Q: The target is an EthD family reductase from Actinomycetota.

Target sequence: MIRVFVLYPEPPDQERYEQHVELSRREVPHATIRHGRIFGSPQGEPDFAYYFEYEFPDRDAFRASEGGLSKAAEDANAMGIDFRVFFASVQ

Starting nanobody, numbered sequentially along the chain: EVQLVESGGGLVQPGRSLTLSCAASGFSVRGELVGWYRQAPGKQRELVAAIYSAVINYADSVKGRFTISRDNAKNSIYLQMNSLRPEDTALYYCAAILIDEEKRYWGQGTQVTVSS

A: All the structures and binding effects discussed here come from prediction, and none from measurement.

Q: What happens with glutamine in place of Ala54 and tyrosine in place of Val55, in the binder's CDR2?

A: The pair is predicted to be deleterious. In the parent, Ala54 rests against target Ala73 and Glu74, with a backbone hydrogen bond to Asn77, while Val55 touches target Phe83. The variant has no reliable modelled placement. Added bulk may be responsible, but the two mutations' effects cannot be separated.

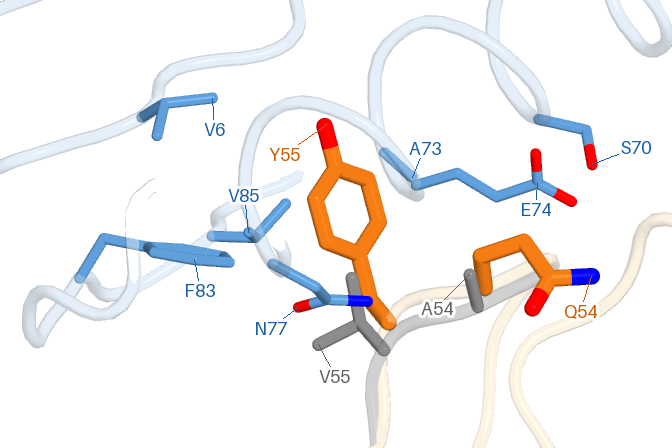
Glutamine in place of Ala54 and tyrosine in place of Val55, with old side chains gray, new ones orange and target residues, including Ala73 and Phe83, blue. Each close-up shows one of several predicted models, with close polar atoms joined by dashes; the text follows the consensus of the predictions, so the two can differ.

Q: And threonine in place of Gly31, in CDR1?

A: It is predicted to be neutral, so the parent stays. Glycine's backbone hydrogen-bonds to target Glu66. Threonine leans on Glu66 and bonds through its backbone to target Arg63, while binder Asp100 stops packing against that arginine. These exchanges may roughly cancel.

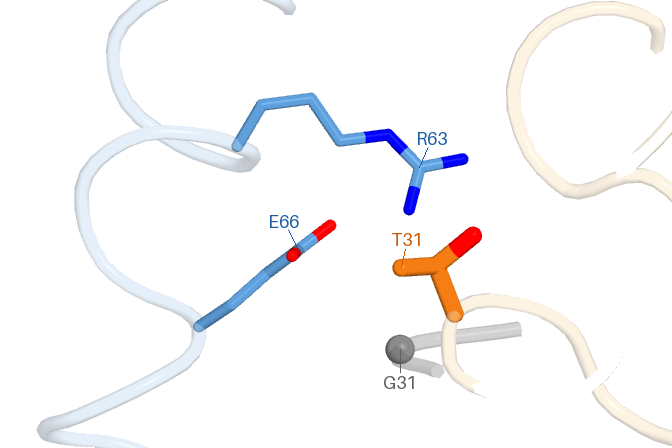
Threonine in place of Gly31, with target Arg63 and Glu66.

Q: What about serine in place of Arg30, next door?

A: Predicted binding is about the same. Arginine lies against target Glu66 and forms a salt bridge with it, whereas serine makes no lasting contact. The bridge seems to add little, as is common when water competes for the charges.

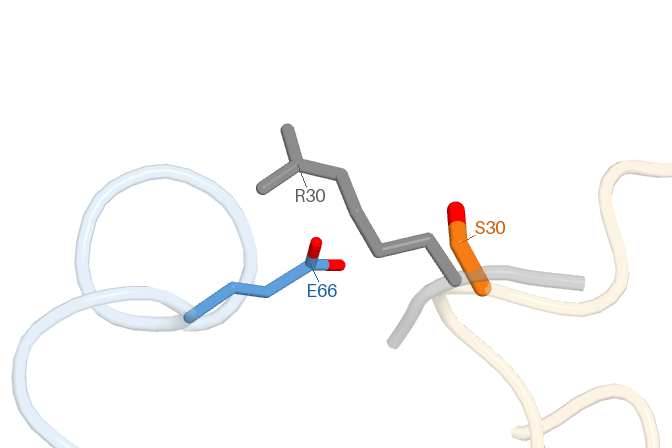
Serine in place of Arg30, with target Glu66.

Q: How does leucine in place of Ala54 fare?

A: This variant is predicted to bind more weakly. Alanine's methyl group sits against the target helix at Ala73 and Glu74. With leucine the binder cannot be placed with confidence, possibly because the branched side chain lacks room there.

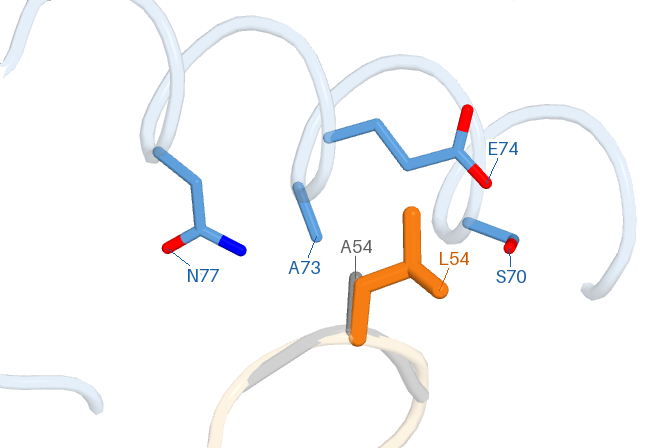
Leucine in place of Ala54, overlaid on the parent's pose, with target Ala73, Glu74 and Asn77.

Q: What does asparagine in place of Arg30 do?

A: The mutation is predicted to be neutral. The salt bridge to target Glu66 goes, with no steady contact replacing it. Binder Gly31 also loses its hydrogen bond to Glu66, and binder Asp100 its packing on target Arg63, suggesting that these contacts are dispensable.

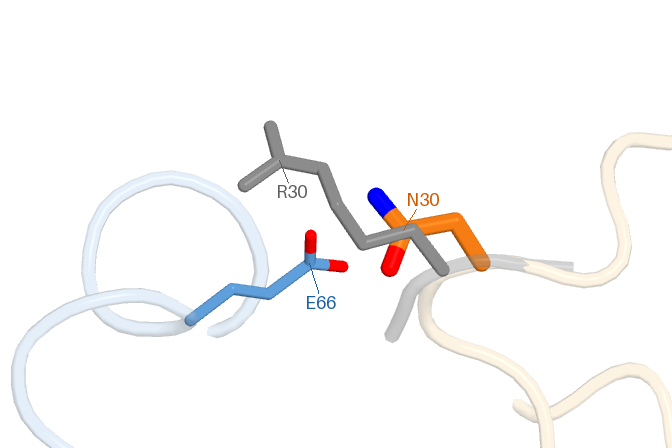
Asparagine in place of Arg30, with target Glu66.

Q: In CDR3, what about tryptophan in place of Ile99?

A: Predicted binding is weaker. Isoleucine makes nonpolar contact with two target rings, Phe62 on a helix and Phe87 on a strand. Tryptophan yields no dependable pose, and its double ring may be too large for that space.

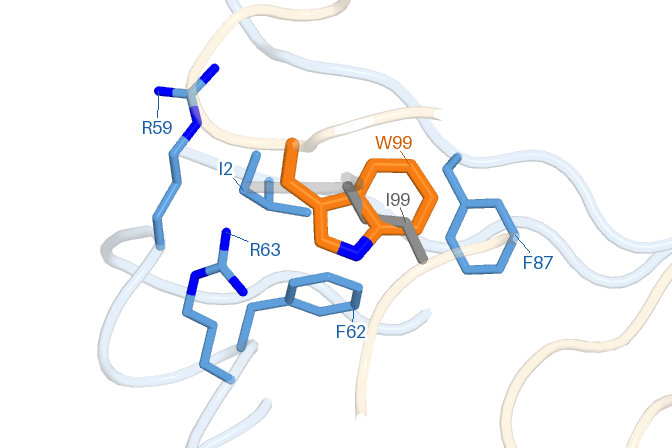
Tryptophan in place of Ile99, with target Phe62 and Phe87.

Q: And tyrosine in place of Ile99?

A: That is also predicted to be deleterious. Isoleucine's contacts with target Phe62 and Phe87 give way to an uncertain placement. The site seems to suit a compact aliphatic group better than a broad aromatic one.

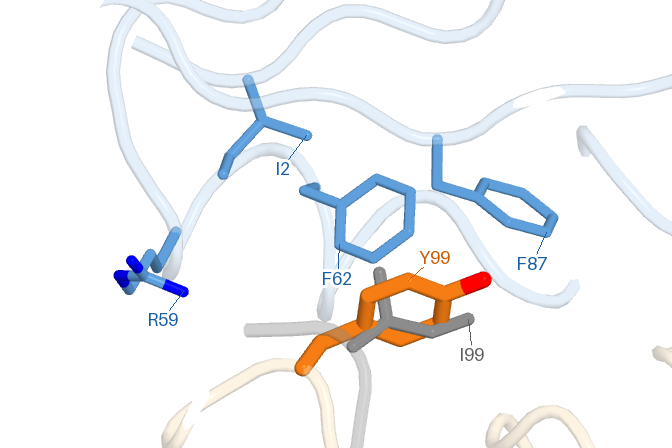
Tyrosine in place of Ile99, with target Phe62 and Phe87.

Q: What comes of glycine in place of Ala54?

A: The variant is predicted to bind more weakly, and its pose is unresolved. Crowding cannot explain this one. Glycine removes the methyl group that meets target Ala73 and Glu74, and may loosen the backbone that bonds to Asn77.

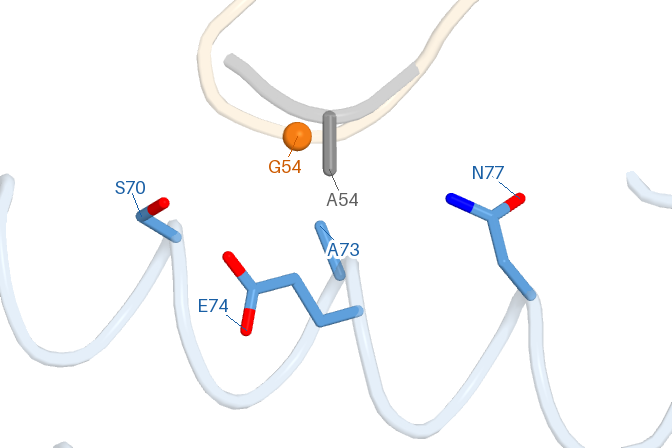
Glycine in place of Ala54, with target Ala73, Glu74 and Asn77.

Q: And phenylalanine in place of Ala54?

A: Predicted binding is weaker. No trustworthy arrangement replaces alanine's fit against target Ala73 and Glu74. A rigid ring is probably hard to accommodate where the binder's backbone approaches the helix so closely.

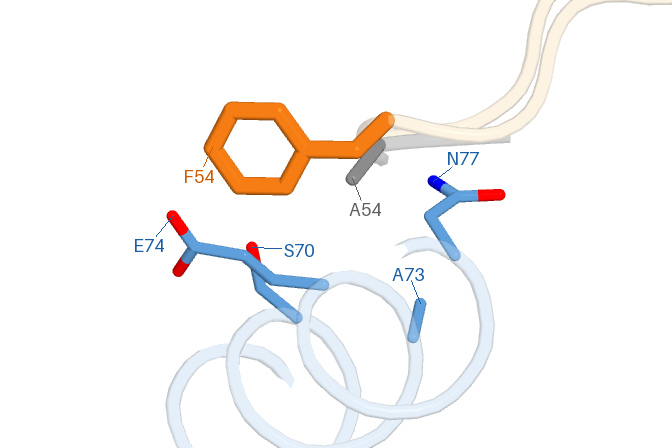
Phenylalanine in place of Ala54, with target Ser70, Ala73 and Glu74.

Q: How about methionine in place of Ala54?

A: It too is predicted to be deleterious. Even this flexible side chain leaves the binder without a well-defined pose. Since both larger and smaller residues fare worse, the space beside target Ala73 and Glu74 appears sized for a methyl group.

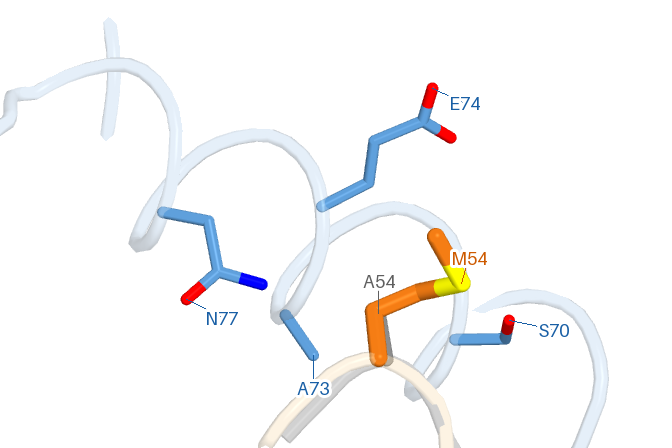
Methionine in place of Ala54, with target Ala73, Glu74 and Asn77.

Q: What happens with isoleucine in place of Leu33, in CDR1?

A: This variant is predicted to bind more tightly and becomes the parent. Both isomers touch target Phe87. Elsewhere, binder Gly31 loses its hydrogen bond to target Glu66, and binder Asp100 its packing against target Arg63. The contacts do not explain the gain.

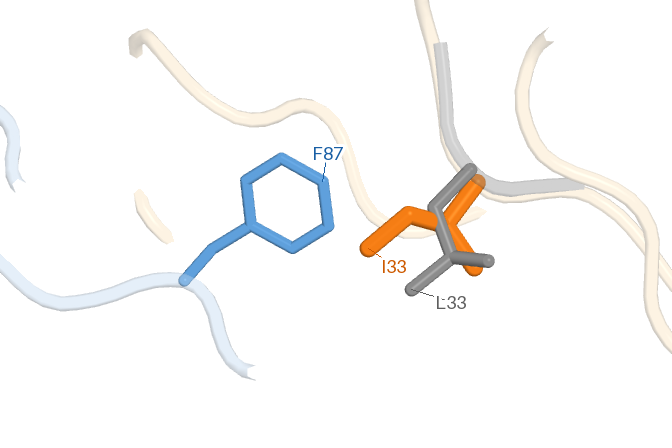
Isoleucine in place of Leu33, with target Phe87.

Q: On that parent, what about aspartate in place of Tyr52, in CDR2?

A: Predicted binding is much weaker. Tyrosine lies against target Phe87, while the aspartate variant cannot be positioned reliably. A short, charged side chain would probably give up the ring contact and be costly to bury on a nonpolar surface.

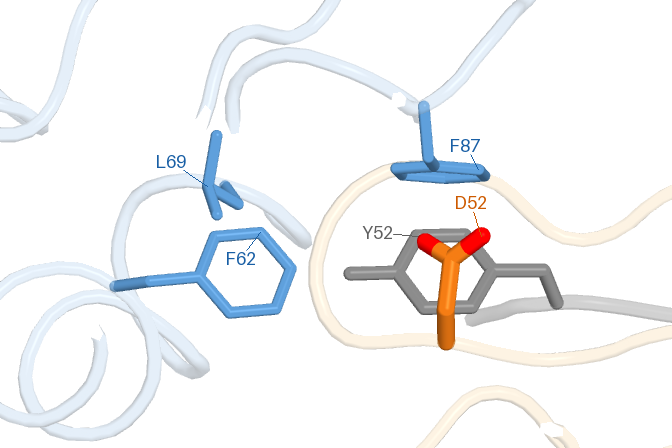
Aspartate in place of Tyr52, with target Phe62, Leu69 and Phe87.

Q: How does tryptophan in place of Ile99 fare with binder Ile33 present?

A: It is predicted to be strongly deleterious. Isoleucine still meets target Phe62 and Phe87 in the parent, and tryptophan again gives no credible pose. That supports the idea of limited room at this position.

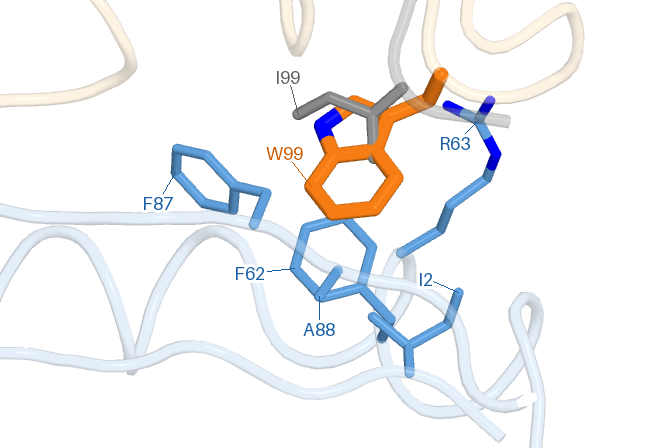
Tryptophan in place of Ile99, with target Phe62, Phe87 and Ala88.

Q: What about leucine in place of both Ser53 in CDR2 and Asp100 in CDR3?

A: Together they are predicted to be beneficial, and both are carried forward. Ser53 hydrogen-bonds to target Ser70, whereas Leu53 nestles against Leu69 and Ser70. Leu100 gives up aspartate's salt bridge to target Arg63, keeps the packing and backbone hydrogen bond with Arg59, and reaches Phe62.

Elsewhere, binder Arg30 gains packing on target Glu66, binder Gly31 loses a backbone hydrogen bond to target Arg63, and binder Glu102 loses a salt bridge to target Arg59. Covering nonpolar surface plausibly outweighs the polar losses, though neither leucine can be credited alone.

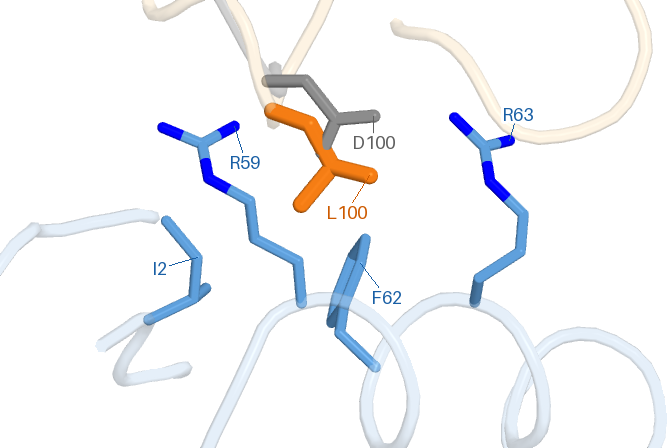
Leucine in place of Asp100, with target Arg59, Phe62 and Arg63.

Q: And tryptophan in place of Tyr52?

A: Predicted binding is stronger, making this variant the parent. Tryptophan retains tyrosine's contact with target Phe87 and extends to Val85 on the same strand. The larger ring probably covers more of this hydrophobic patch, which also fits aspartate's poor showing.

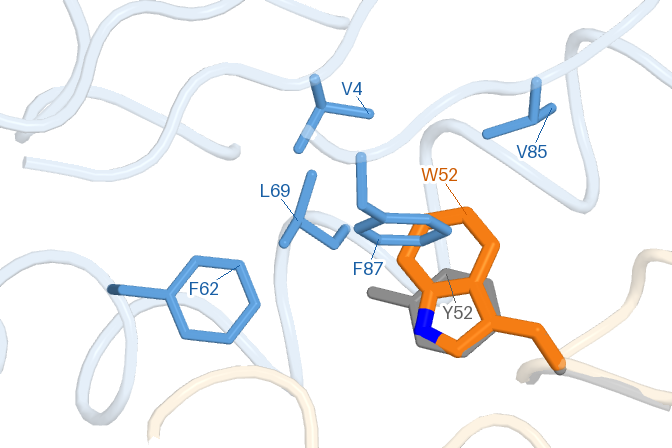
Tryptophan in place of Tyr52, with target Val85 and Phe87.

Q: What comes of lysine in place of Val55 together with tyrosine in place of Ile99?

A: The variant is predicted to bind far more weakly. In the parent, Val55 touches target Phe83 and Ile99 touches target Phe62 and Phe87, but the variant's placement is uncertain. Tyrosine alone is unfavorable in the starting design, and lysine's charge may suit Phe83 poorly, though its share is unknown.

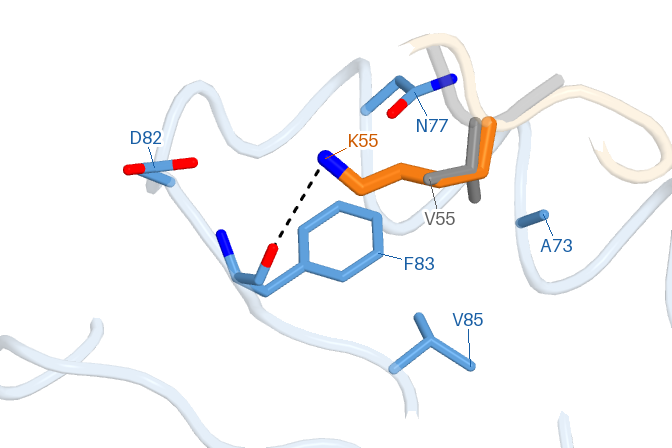
Lysine in place of Val55, with target Asp82, Phe83 and Val85.

Q: How about tyrosine in place of Ile33 with phenylalanine in place of Val55?

A: This pair is predicted to be strongly deleterious. Tyr33 keeps the contact with target Phe87, and Phe55 adds target Ala73 and Val85 to valine's Phe83. Binder Trp52 also gains target Val4, Phe62 and Leu69. The wider contacts do not explain the result. The rings might strain the fit, but neither can be singled out.

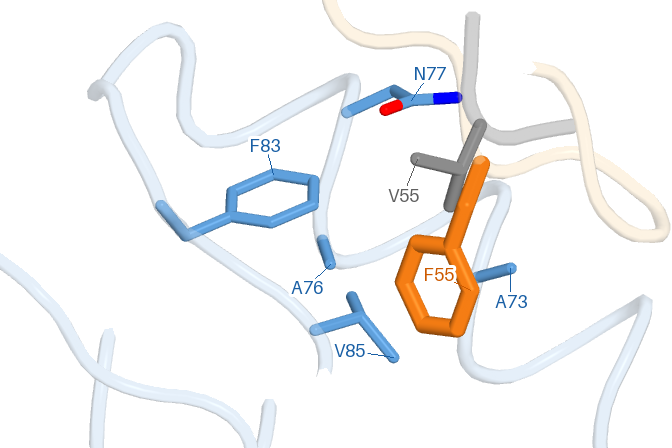
Phenylalanine in place of Val55, with target Ala73, Phe83 and Val85.

Q: What does phenylalanine in place of Leu100 do?

A: Predicted binding is weaker. In this parent, leucine lies against target Arg59, Phe62 and Arg63. Phenylalanine keeps the first two, loses Arg63 and picks up target Ile2 and Asp58, while binder Arg30 stops packing against target Glu66. The flat ring may match the helix less well.

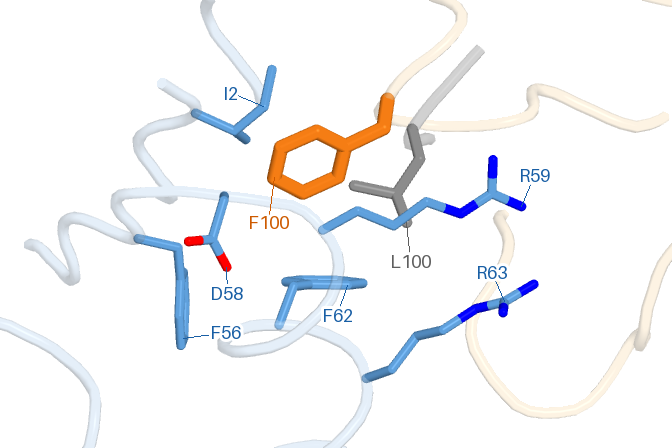
Phenylalanine in place of Leu100, with target Ile2, Asp58, Arg59 and Phe62.

Q: And leucine in place of Ile33?

A: The reversal is predicted to be neutral, so isoleucine stays. Either residue contacts target Phe87. Isoleucine's earlier advantage may depend on the surrounding binder residues, which now differ.

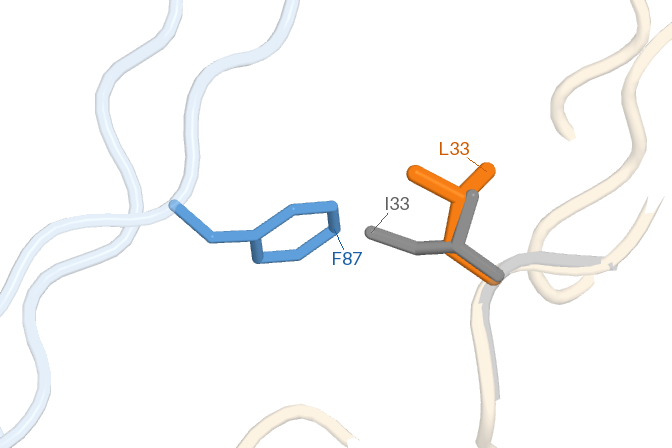
Leucine in place of Ile33, with target Phe87.

Q: Which design comes out best overall?

A: It has isoleucine in place of Leu33, tryptophan in place of Tyr52, and leucine in place of both Ser53 and Asp100. Its predicted binding is much stronger than the starting design's, with moderate confidence in the modelled interface.

Its sequence: EVQLVESGGGLVQPGRSLTLSCAASGFSVRGEIVGWYRQAPGKQRELVAAIWLAVINYADSVKGRFTISRDNAKNSIYLQMNSLRPEDTALYYCAAILILEEKRYWGQGTQVTVSS

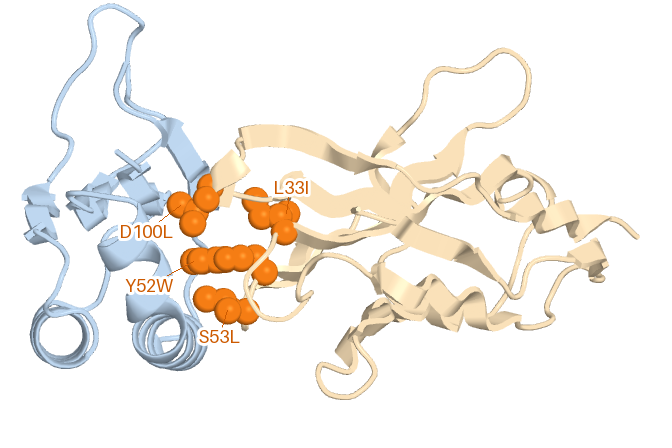
The whole final complex, with the target pale blue, the binder pale orange and side chains that differ from the start as orange spheres.

Q: What does this target want from a binder?

A: The predictions favor well-fitted nonpolar side chains over the target's Phe62, Leu69, Phe83, Val85 and Phe87. On the binder, that means a large aromatic at 52, alanine at 54, a compact isoleucine at 99, and leucines at 53 and 100, which are supported as a pair. Isoleucine or leucine serves at 33 in the final setting. Valine is the safest choice at 55, although its replacements appear only alongside other mutations. Binder positions 30 and 31 tolerate the changes tried, and the salt bridge to target Glu66 seems optional.

The predictions disfavor aspartate at binder position 52, glycine or bulky residues at 54, tryptophan or tyrosine at 99, and phenylalanine in place of Leu100. Extra bulk appears to pay only where the target has room for it.